Student: How does the starting design, an antibody Fv, sit on the C-terminal zinc-finger domain of DNA topoisomerase I from Vibrionaceae?

Target: MFIGCESYPECHYIAHMDEEQPQKQIACPACSKGNLVERKSRYGKVFHACDSYPKCDFALNTEPVEGECQECGFKLLTKKKSGLVCADRKCQAVQK

Starting design: VH: QVQLKQSGPGLVQPSQSLSITCTVSGFSDLNLNMHWVRQSPGKGLEWLGVILKKGITNYNTPFTSRLSINKDNSKSQVFFKMNSLQSNDTAIYYCARGQSATTNGLEYWGQGTLVTVSA VL: DILLTQSPVILSVSPGERVSFSCRASQSIFFFLHWYQQRTNGSPRLLIKYADEPASGIPSRFSGSGSGTDFTLSINSVESEDIADYYCQQDDAQPDTFGAGTKLELK

Structure prediction before any mutation:
């Protein structure tokens, strides 16, 4: 994967380092075929979404944390003010 | 061709229990992830709770002591039971779900069950 | 619980006019806001999910916008079949909550 860059020559150096230090990839917990990617909404807010959009419309507005929900088995957690919680909004169980 | 079909009695006496069955057809994924919502003139649309694929339930706080949601995946059915009904529980009760087990936004709704609790 | 405030209570318009519905949340819900249409004697029908994504089969005259606390549903040219009640719903935090609705009627 090539990353677009405006800064020369730092962009070329970073591209080579990316091959040696691969980006952390989190599998989409909804479809398991895609990966979560960081995106920016048209209002400038950062969120995470499945790269198989629109076939998979999973989205998360908080920091993804790899793990499995102790209550429902959903394979993603997230950090909120209340602590570590299930990233399935239908569950949102706090992890202990 | 996806359908959520509701059944159950419409007239309930005070302090009685309400039971509604939501039968699902037309989904290739039979994980019965199901929300329940009621609609009344006084409070409009009210979310009552959800049952997830592992049978875990989350109920809206005012209903936790009298609401029970269960399912039978082999029959593609979800069962709603609410105890101790009073006149202010008169409403149309709906089962509803999203397009997939994890997608929000309630794309599919049952036809509704009008429940009248006599005064 | 997150309060959703819809305004106005009633919209009276002529066919072909543009109309907008407002929904304001008591706290940020990012884009986890959905819009529903409900015709007389019908079940709610999902129109817009995630603030601005039309649901399957929804006519192109319907559009949504907003994020955070302020959201808008628009119909760019009202048709007689659009006469209904319109509701917003959030599912960012449980319990899910709905607005009180806006009634669209013809003049």

Tutor: Structures and binding effects alike are computed from modelled interfaces, not measured. Numbering is sequential along each chain. Light F30, F31 and F32 cover a patch around target F47, A59 and N61, while light K49 and D52 form salt bridges with target D57 and R42. CDR-H2 and CDR-L3 meet the target loop from R89 to Q92.

Student: What does light F31W do?

Tutor: Predicted binding is reduced. In CDR-L1, F31 lies against target F47 and A59. Tryptophan may be too bulky there, though the mutant has no reliable pose to confirm it.

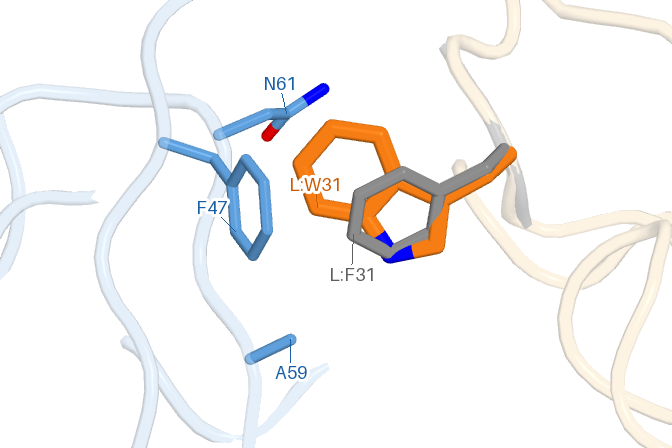
Light F31W, overlaid on the earlier pose, near target F47, A59 and N61, with the old side chain gray, the new orange and the target blue. These views use one predicted model apiece and draw its polar contacts as dashes; the text counts only contacts that most of the models share.

Student: And heavy N58M/N104D with light F30R?

Tutor: The combination is computed to be unfavorable. Heavy N58 in CDR-H2 hydrogen-bonds to the backbone of target K90 and C91, which methionine's side chain cannot do, while heavy N104 in CDR-H3 only grazes the target. Light F30 rests on target K45, F47 and N61, where arginine might meet repulsion from the lysine. The new pose is uncertain, and the edits cannot be separated.

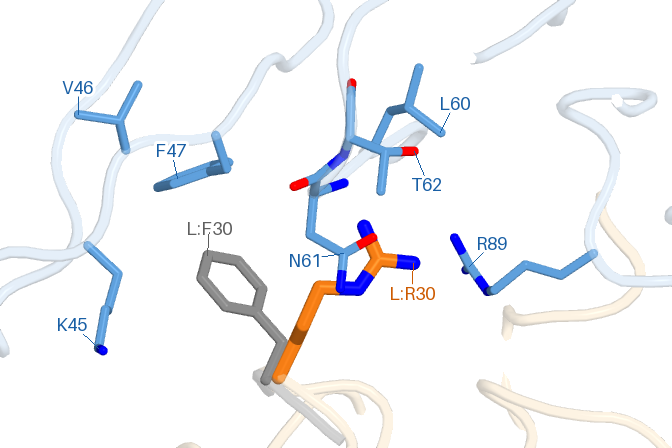
Light F30R, overlaid on the earlier pose, near target K45, F47 and N61.

Student: What about light F30Q/D52G?

Tutor: Predicted binding is reduced, and no clear pose emerges. The mutant gives up the F30 ring and the CDR-L2 carboxylate that pairs with target R42. Either loss could matter.

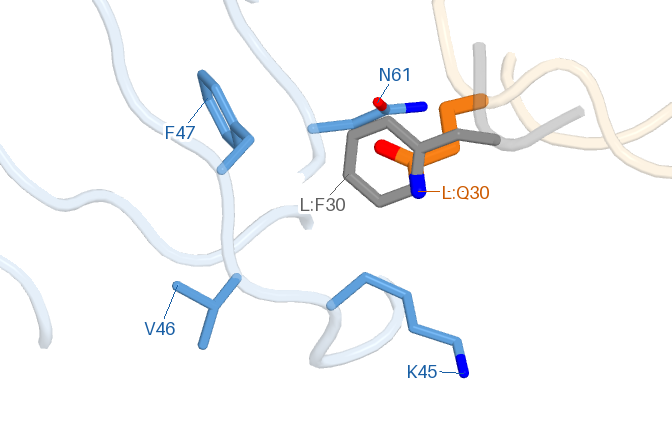
Light F30Q beside target K45, V46, F47 and N61.

Student: How does heavy T103I with light F32P fare?

Tutor: It is computed to be unfavorable. Heavy T103 in CDR-H3 makes little contact, but light F32 presses on target A59, N61 and R89. Proline removes that ring and may distort CDR-L1, although the mutant's placement is too uncertain to tell.

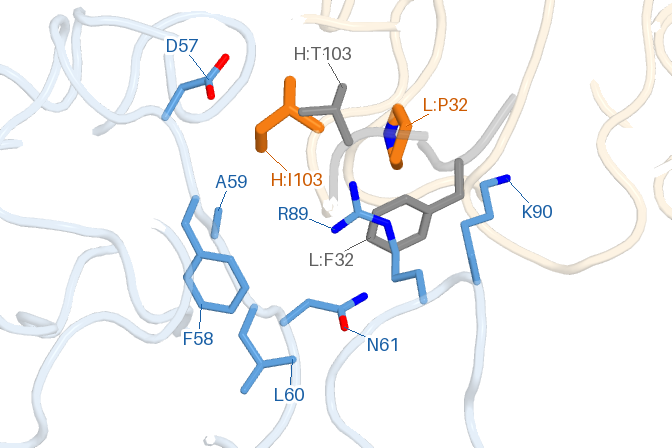
Light F32P and heavy T103I near target D57, A59, N61 and R89.

Student: What happens with heavy K53R?

Tutor: Predicted binding is improved, making this the running best. The CDR-H2 lysine has no stable contact, whereas arginine lies against target C72 and F74 and forms a salt bridge with D88. Its flat, charged tip plausibly suits both jobs. The pose shifts too: heavy K54 gains a salt bridge to target E68 and heavy T102 reaches target F58, while heavy A101 loses its backbone hydrogen bond to target K90.

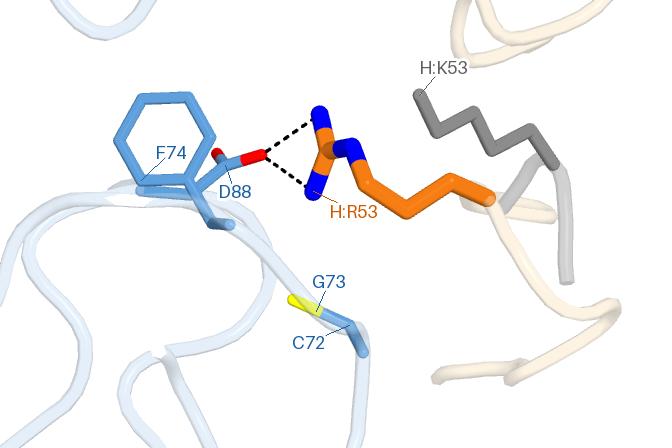
Heavy K53R beside target C72, G73, F74 and D88.

Student: And heavy V50Q/R53L/T102G on that background?

Tutor: Predicted binding is sharply reduced, with no dependable pose. Leucine cannot keep the salt bridge to target D88, and glycine removes the CDR-H3 side chain touching target F58. Heavy V50 in CDR-H2 only brushes target K90. The lost contacts probably matter, but their shares are unknown.

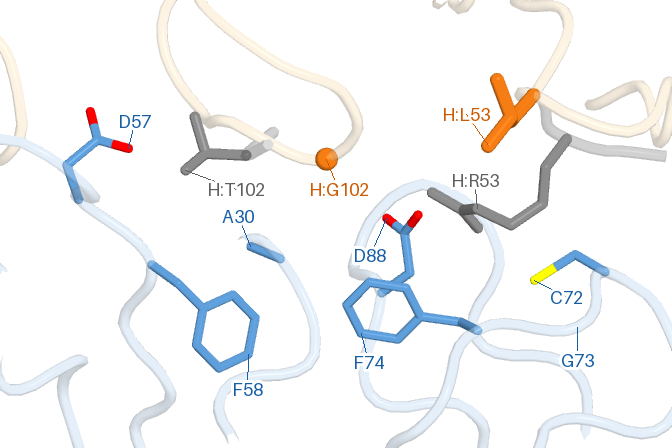
Heavy R53L/T102G, overlaid on the earlier pose, near target F58, C72, F74 and D88.

Student: What of heavy L52I with light A93S/P95H?

Tutor: This is computed to be strongly favorable and becomes the running best. In CDR-H2, isoleucine keeps leucine's contacts with target K90 and C91 and adds C72, so its branching may fit better. In CDR-L3, position 93 goes from grazing target Q92 to a backbone hydrogen bond with K90, while neither residue at 95 makes steady contact. Heavy V50 and light D91 also engage target K90, though heavy K54 loses its salt bridge. The loops may be seating better, but no single edit can take the credit.

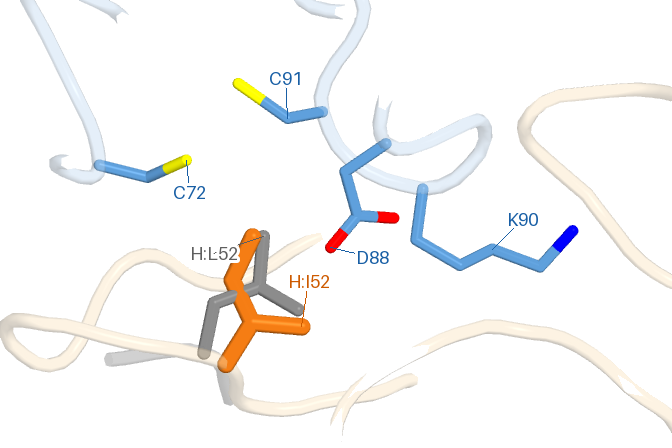
Heavy L52I beside target C72, D88, K90 and C91.

Student: How about heavy R53Y/Q99V with light F30L?

Tutor: Predicted binding is greatly reduced. Tyrosine touches target G73 in place of arginine's contacts with C72, F74 and D88. Valine loses the hydrogen bond from heavy Q99, in CDR-H3, to the backbone of target K55. Leucine keeps target N61 but no longer reaches K45 or F47. Loosening these separate regions together probably explains the drop.

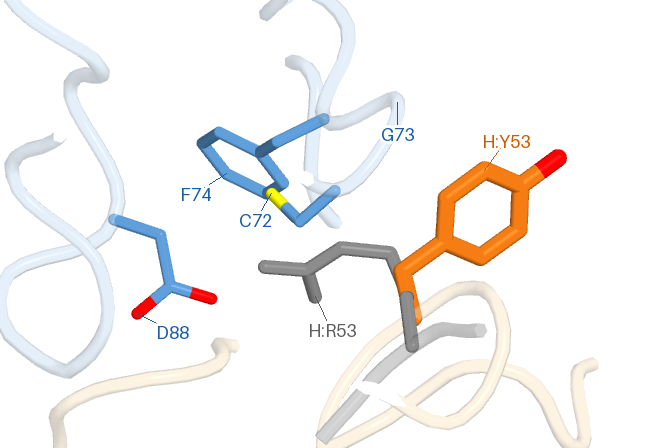
Heavy R53Y near target C72, G73, F74 and D88.

Student: What does light E53T/D92N do?

Tutor: Predicted binding is essentially unchanged, so the running best stays. In CDR-L2, threonine rests against target Y53 where glutamate hydrogen-bonds to it, perhaps an even trade. Position 92 in CDR-L3 only skims target R89 and Q92 with either side chain.

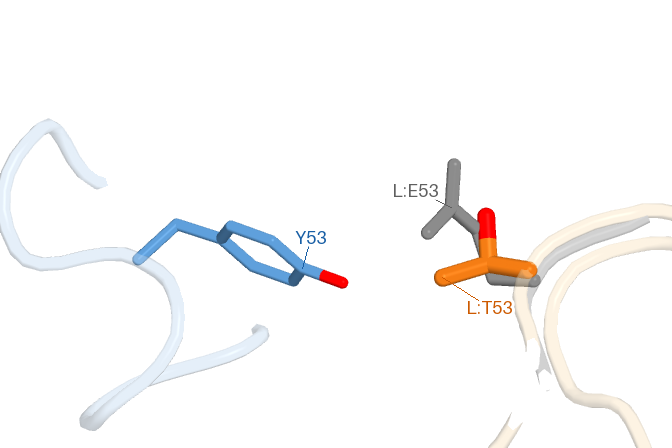
Light E53T beside target Y53.

Student: And heavy Q99F/N104R with light K49M?

Tutor: That is computed to be unfavorable. Target D57 loses both its hydrogen bond from heavy N104 and its salt bridge with light K49, a framework residue; the replacements scarcely reach it. Phenylalanine also drops the bond to the backbone of target K55. This polar patch seems to need well-placed donors, and the new arginine does not supply one.

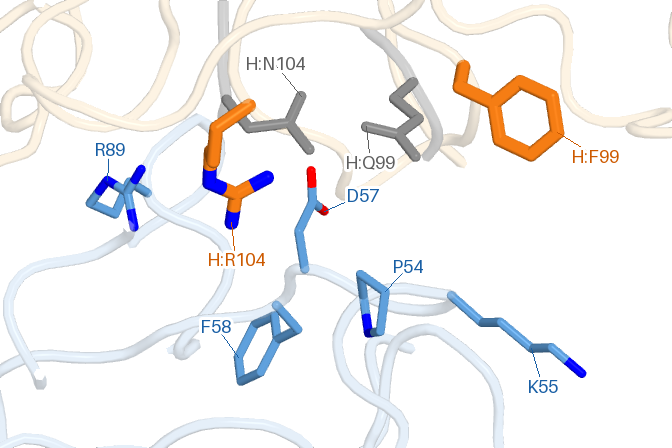
Heavy Q99F/N104R near target P54, K55 and D57.

Student: What about heavy H35R?

Tutor: Predicted binding stays about the same. The CDR-H1 histidine lies against target K90, and arginine puts a positive charge close to that lysine. Repulsion might be expected, and the contacts do not explain the tolerance.

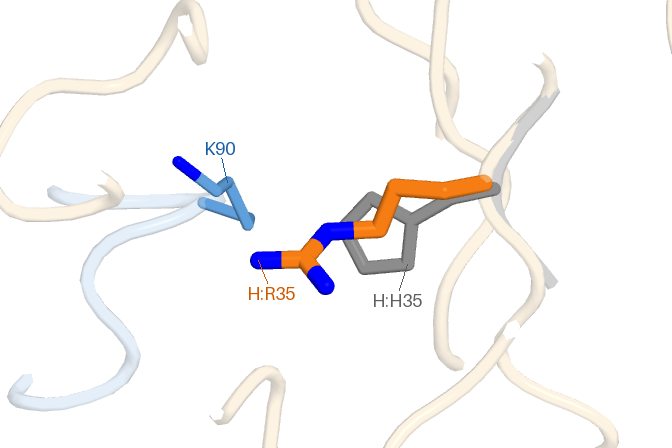
Heavy H35R beside target K90, with the old binder overlaid on the new pose.

Student: And heavy S100R?

Tutor: It is computed to be neutral. The CDR-H3 serine grazes target A30 and D57, while arginine hydrogen-bonds to the backbone of K55. Restraining a long, flexible side chain may offset that gain. The running best stands.

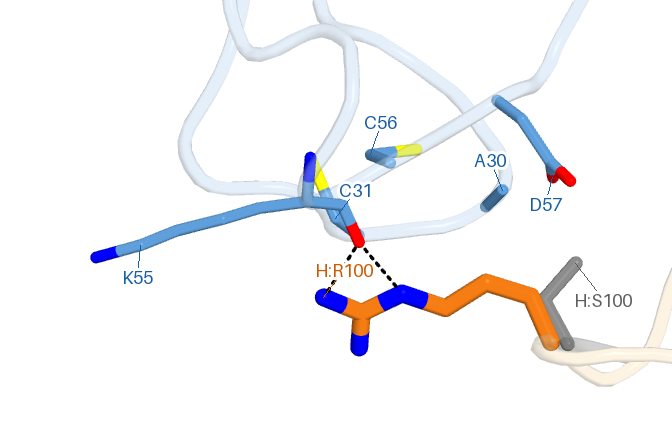
Heavy S100R near target A30, K55 and D57.

Student: How does light F31L/F32N/D91K fare?

Tutor: Predicted binding is greatly reduced, and the pose becomes unreliable. The mutant removes the rings lying on target F47, A59, N61 and R89. It also reverses the charge of light D91 in CDR-L3, which forms a salt bridge with target R89. Lost packing and repulsion could both contribute.

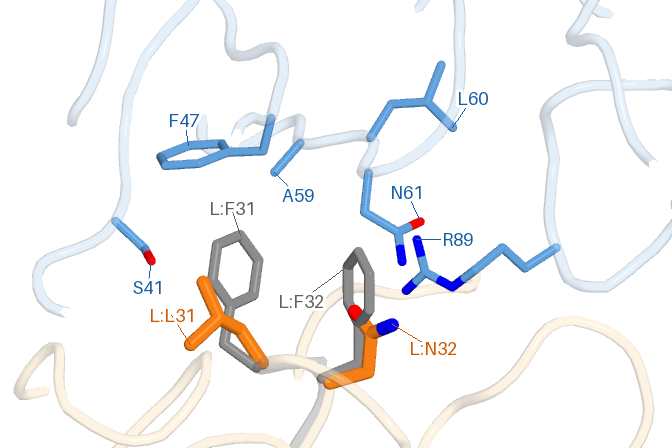
Light F31L/F32N, overlaid on the earlier pose, near target F47, A59, N61 and R89.

Student: What about light F32A/K49P/D91Y?

Tutor: It is computed to be strongly unfavorable. Alanine loses the ring's contacts with target N61 and R89, and proline loses the salt bridge to D57. Tyrosine leans on target R89 without aspartate's charge pairing or backbone bonds. Light D92 picks up a salt bridge to that arginine, apparently too little to compensate.

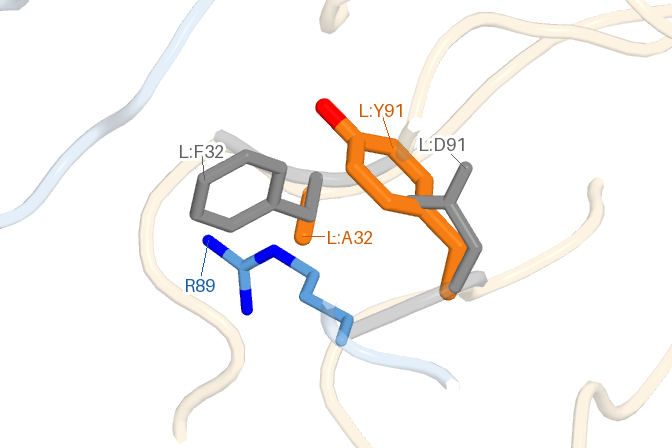
Light F32A/D91Y near target R89, with the old binder overlaid on the new pose.

Student: And light D92L/S93E?

Tutor: Predicted binding is sharply reduced. The antibody adopts a different pose, and the backbone bond from light S93 to target K90 disappears. Leucine now skims target R42 and Y53, and glutamate skims R42, away from the loop CDR-L3 normally meets. The contacts do not reveal which edit drives the move.

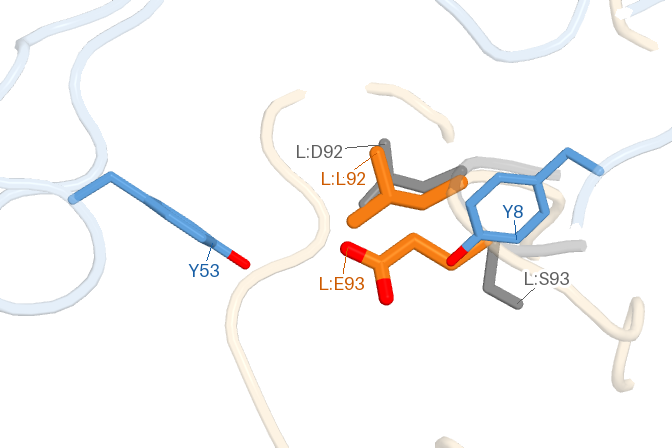
Light D92L/S93E near target Y8 and Y53, with the old binder overlaid on the new pose.

Student: What does heavy I56K with light D92E do?

Tutor: Predicted binding is improved, and this becomes the running best. In CDR-H2, isoleucine touches target C72; lysine instead lies along C91 and forms a salt bridge with E71. Light 92 remains peripheral. Heavy R53 gains a hydrogen bond to the backbone of target G73, and heavy T103 one to target D57, while heavy H35 and T103 lose contact with target K90. The new charge pair is a plausible cause, though it is not isolated.

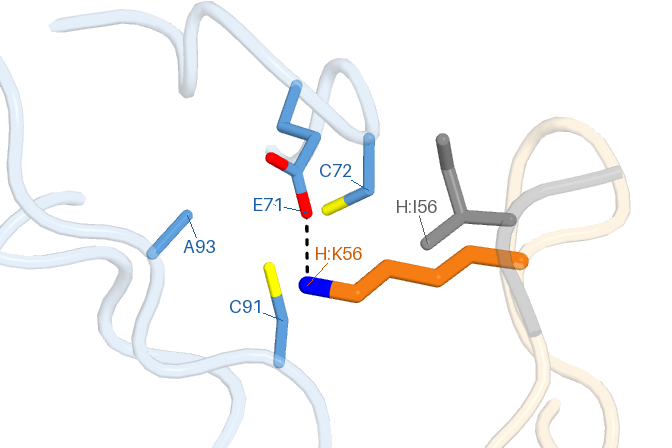
Heavy I56K beside target E71, C72, C91 and A93.

Student: And light S93D?

Tutor: Predicted binding is unchanged, and the edit is not kept. Aspartate preserves the hydrogen bond to target K90, presumably because it comes from the antibody's backbone. Negative charge as such seems tolerated here.

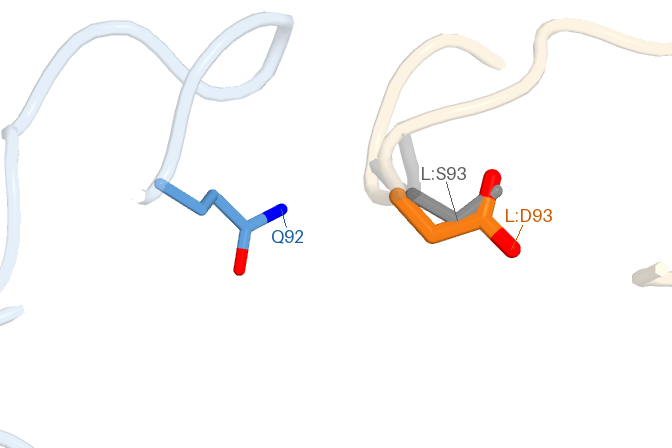
Light S93D near target Q92.

Student: Which design is best overall?

Tutor: The one carrying heavy L52I/K53R/I56K and light D92E/A93S/P95H. Its predicted binding is greatly improved over the start, and its interface is modelled with confidence.

Final design: VH: QVQLKQSGPGLVQPSQSLSITCTVSGFSDLNLNMHWVRQSPGKGLEWLGVIIRKGKTNYNTPFTSRLSINKDNSKSQVFFKMNSLQSNDTAIYYCARGQSATTNGLEYWGQGTLVTVSA VL: DILLTQSPVILSVSPGERVSFSCRASQSIFFFLHWYQQRTNGSPRLLIKYADEPASGIPSRFSGSGSGTDFTLSINSVESEDIADYYCQQDESQHDTFGAGTKLELK

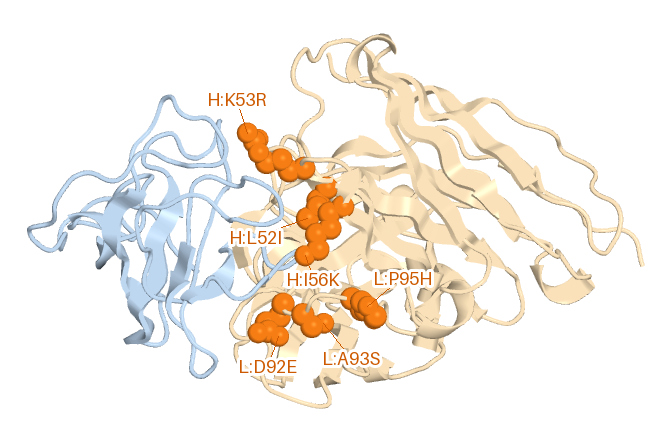
The final complex, target pale blue and binder pale orange, with side chains that differ from the start as orange spheres.

Student: What does this target want from a binder?

Tutor: The predictions favor phenylalanines at light 30, 31 and 32, covering target F47, A59, N61 and R89. In CDR-H2 they favor isoleucine at heavy 52 against target C72, K90 and C91, lysine at heavy 56 facing target E71, and arginine at heavy 53 against target C72 to F74. That arginine has the clearest individual support, though its salt bridge to target D88 does not persist in the final model.

Charge pairing and hydrogen bonding complete the interface. Light K49 and polar CDR-H3 residues meet target D57, light D91 and D96 pair with target R89 and K90, and heavy N58 and CDR-L3 bond to the backbone around target K90. Heavy 35 and 100 and light 53, 92 and 93 tolerate some substitutions.

The predictions argue against enlarging or removing the CDR-L1 rings, stripping partners from target D57 or R89, replacing heavy R53 with leucine or tyrosine, and combining light D92L/S93E. Most of these warnings come from grouped edits, so they say more about regions than about single residues.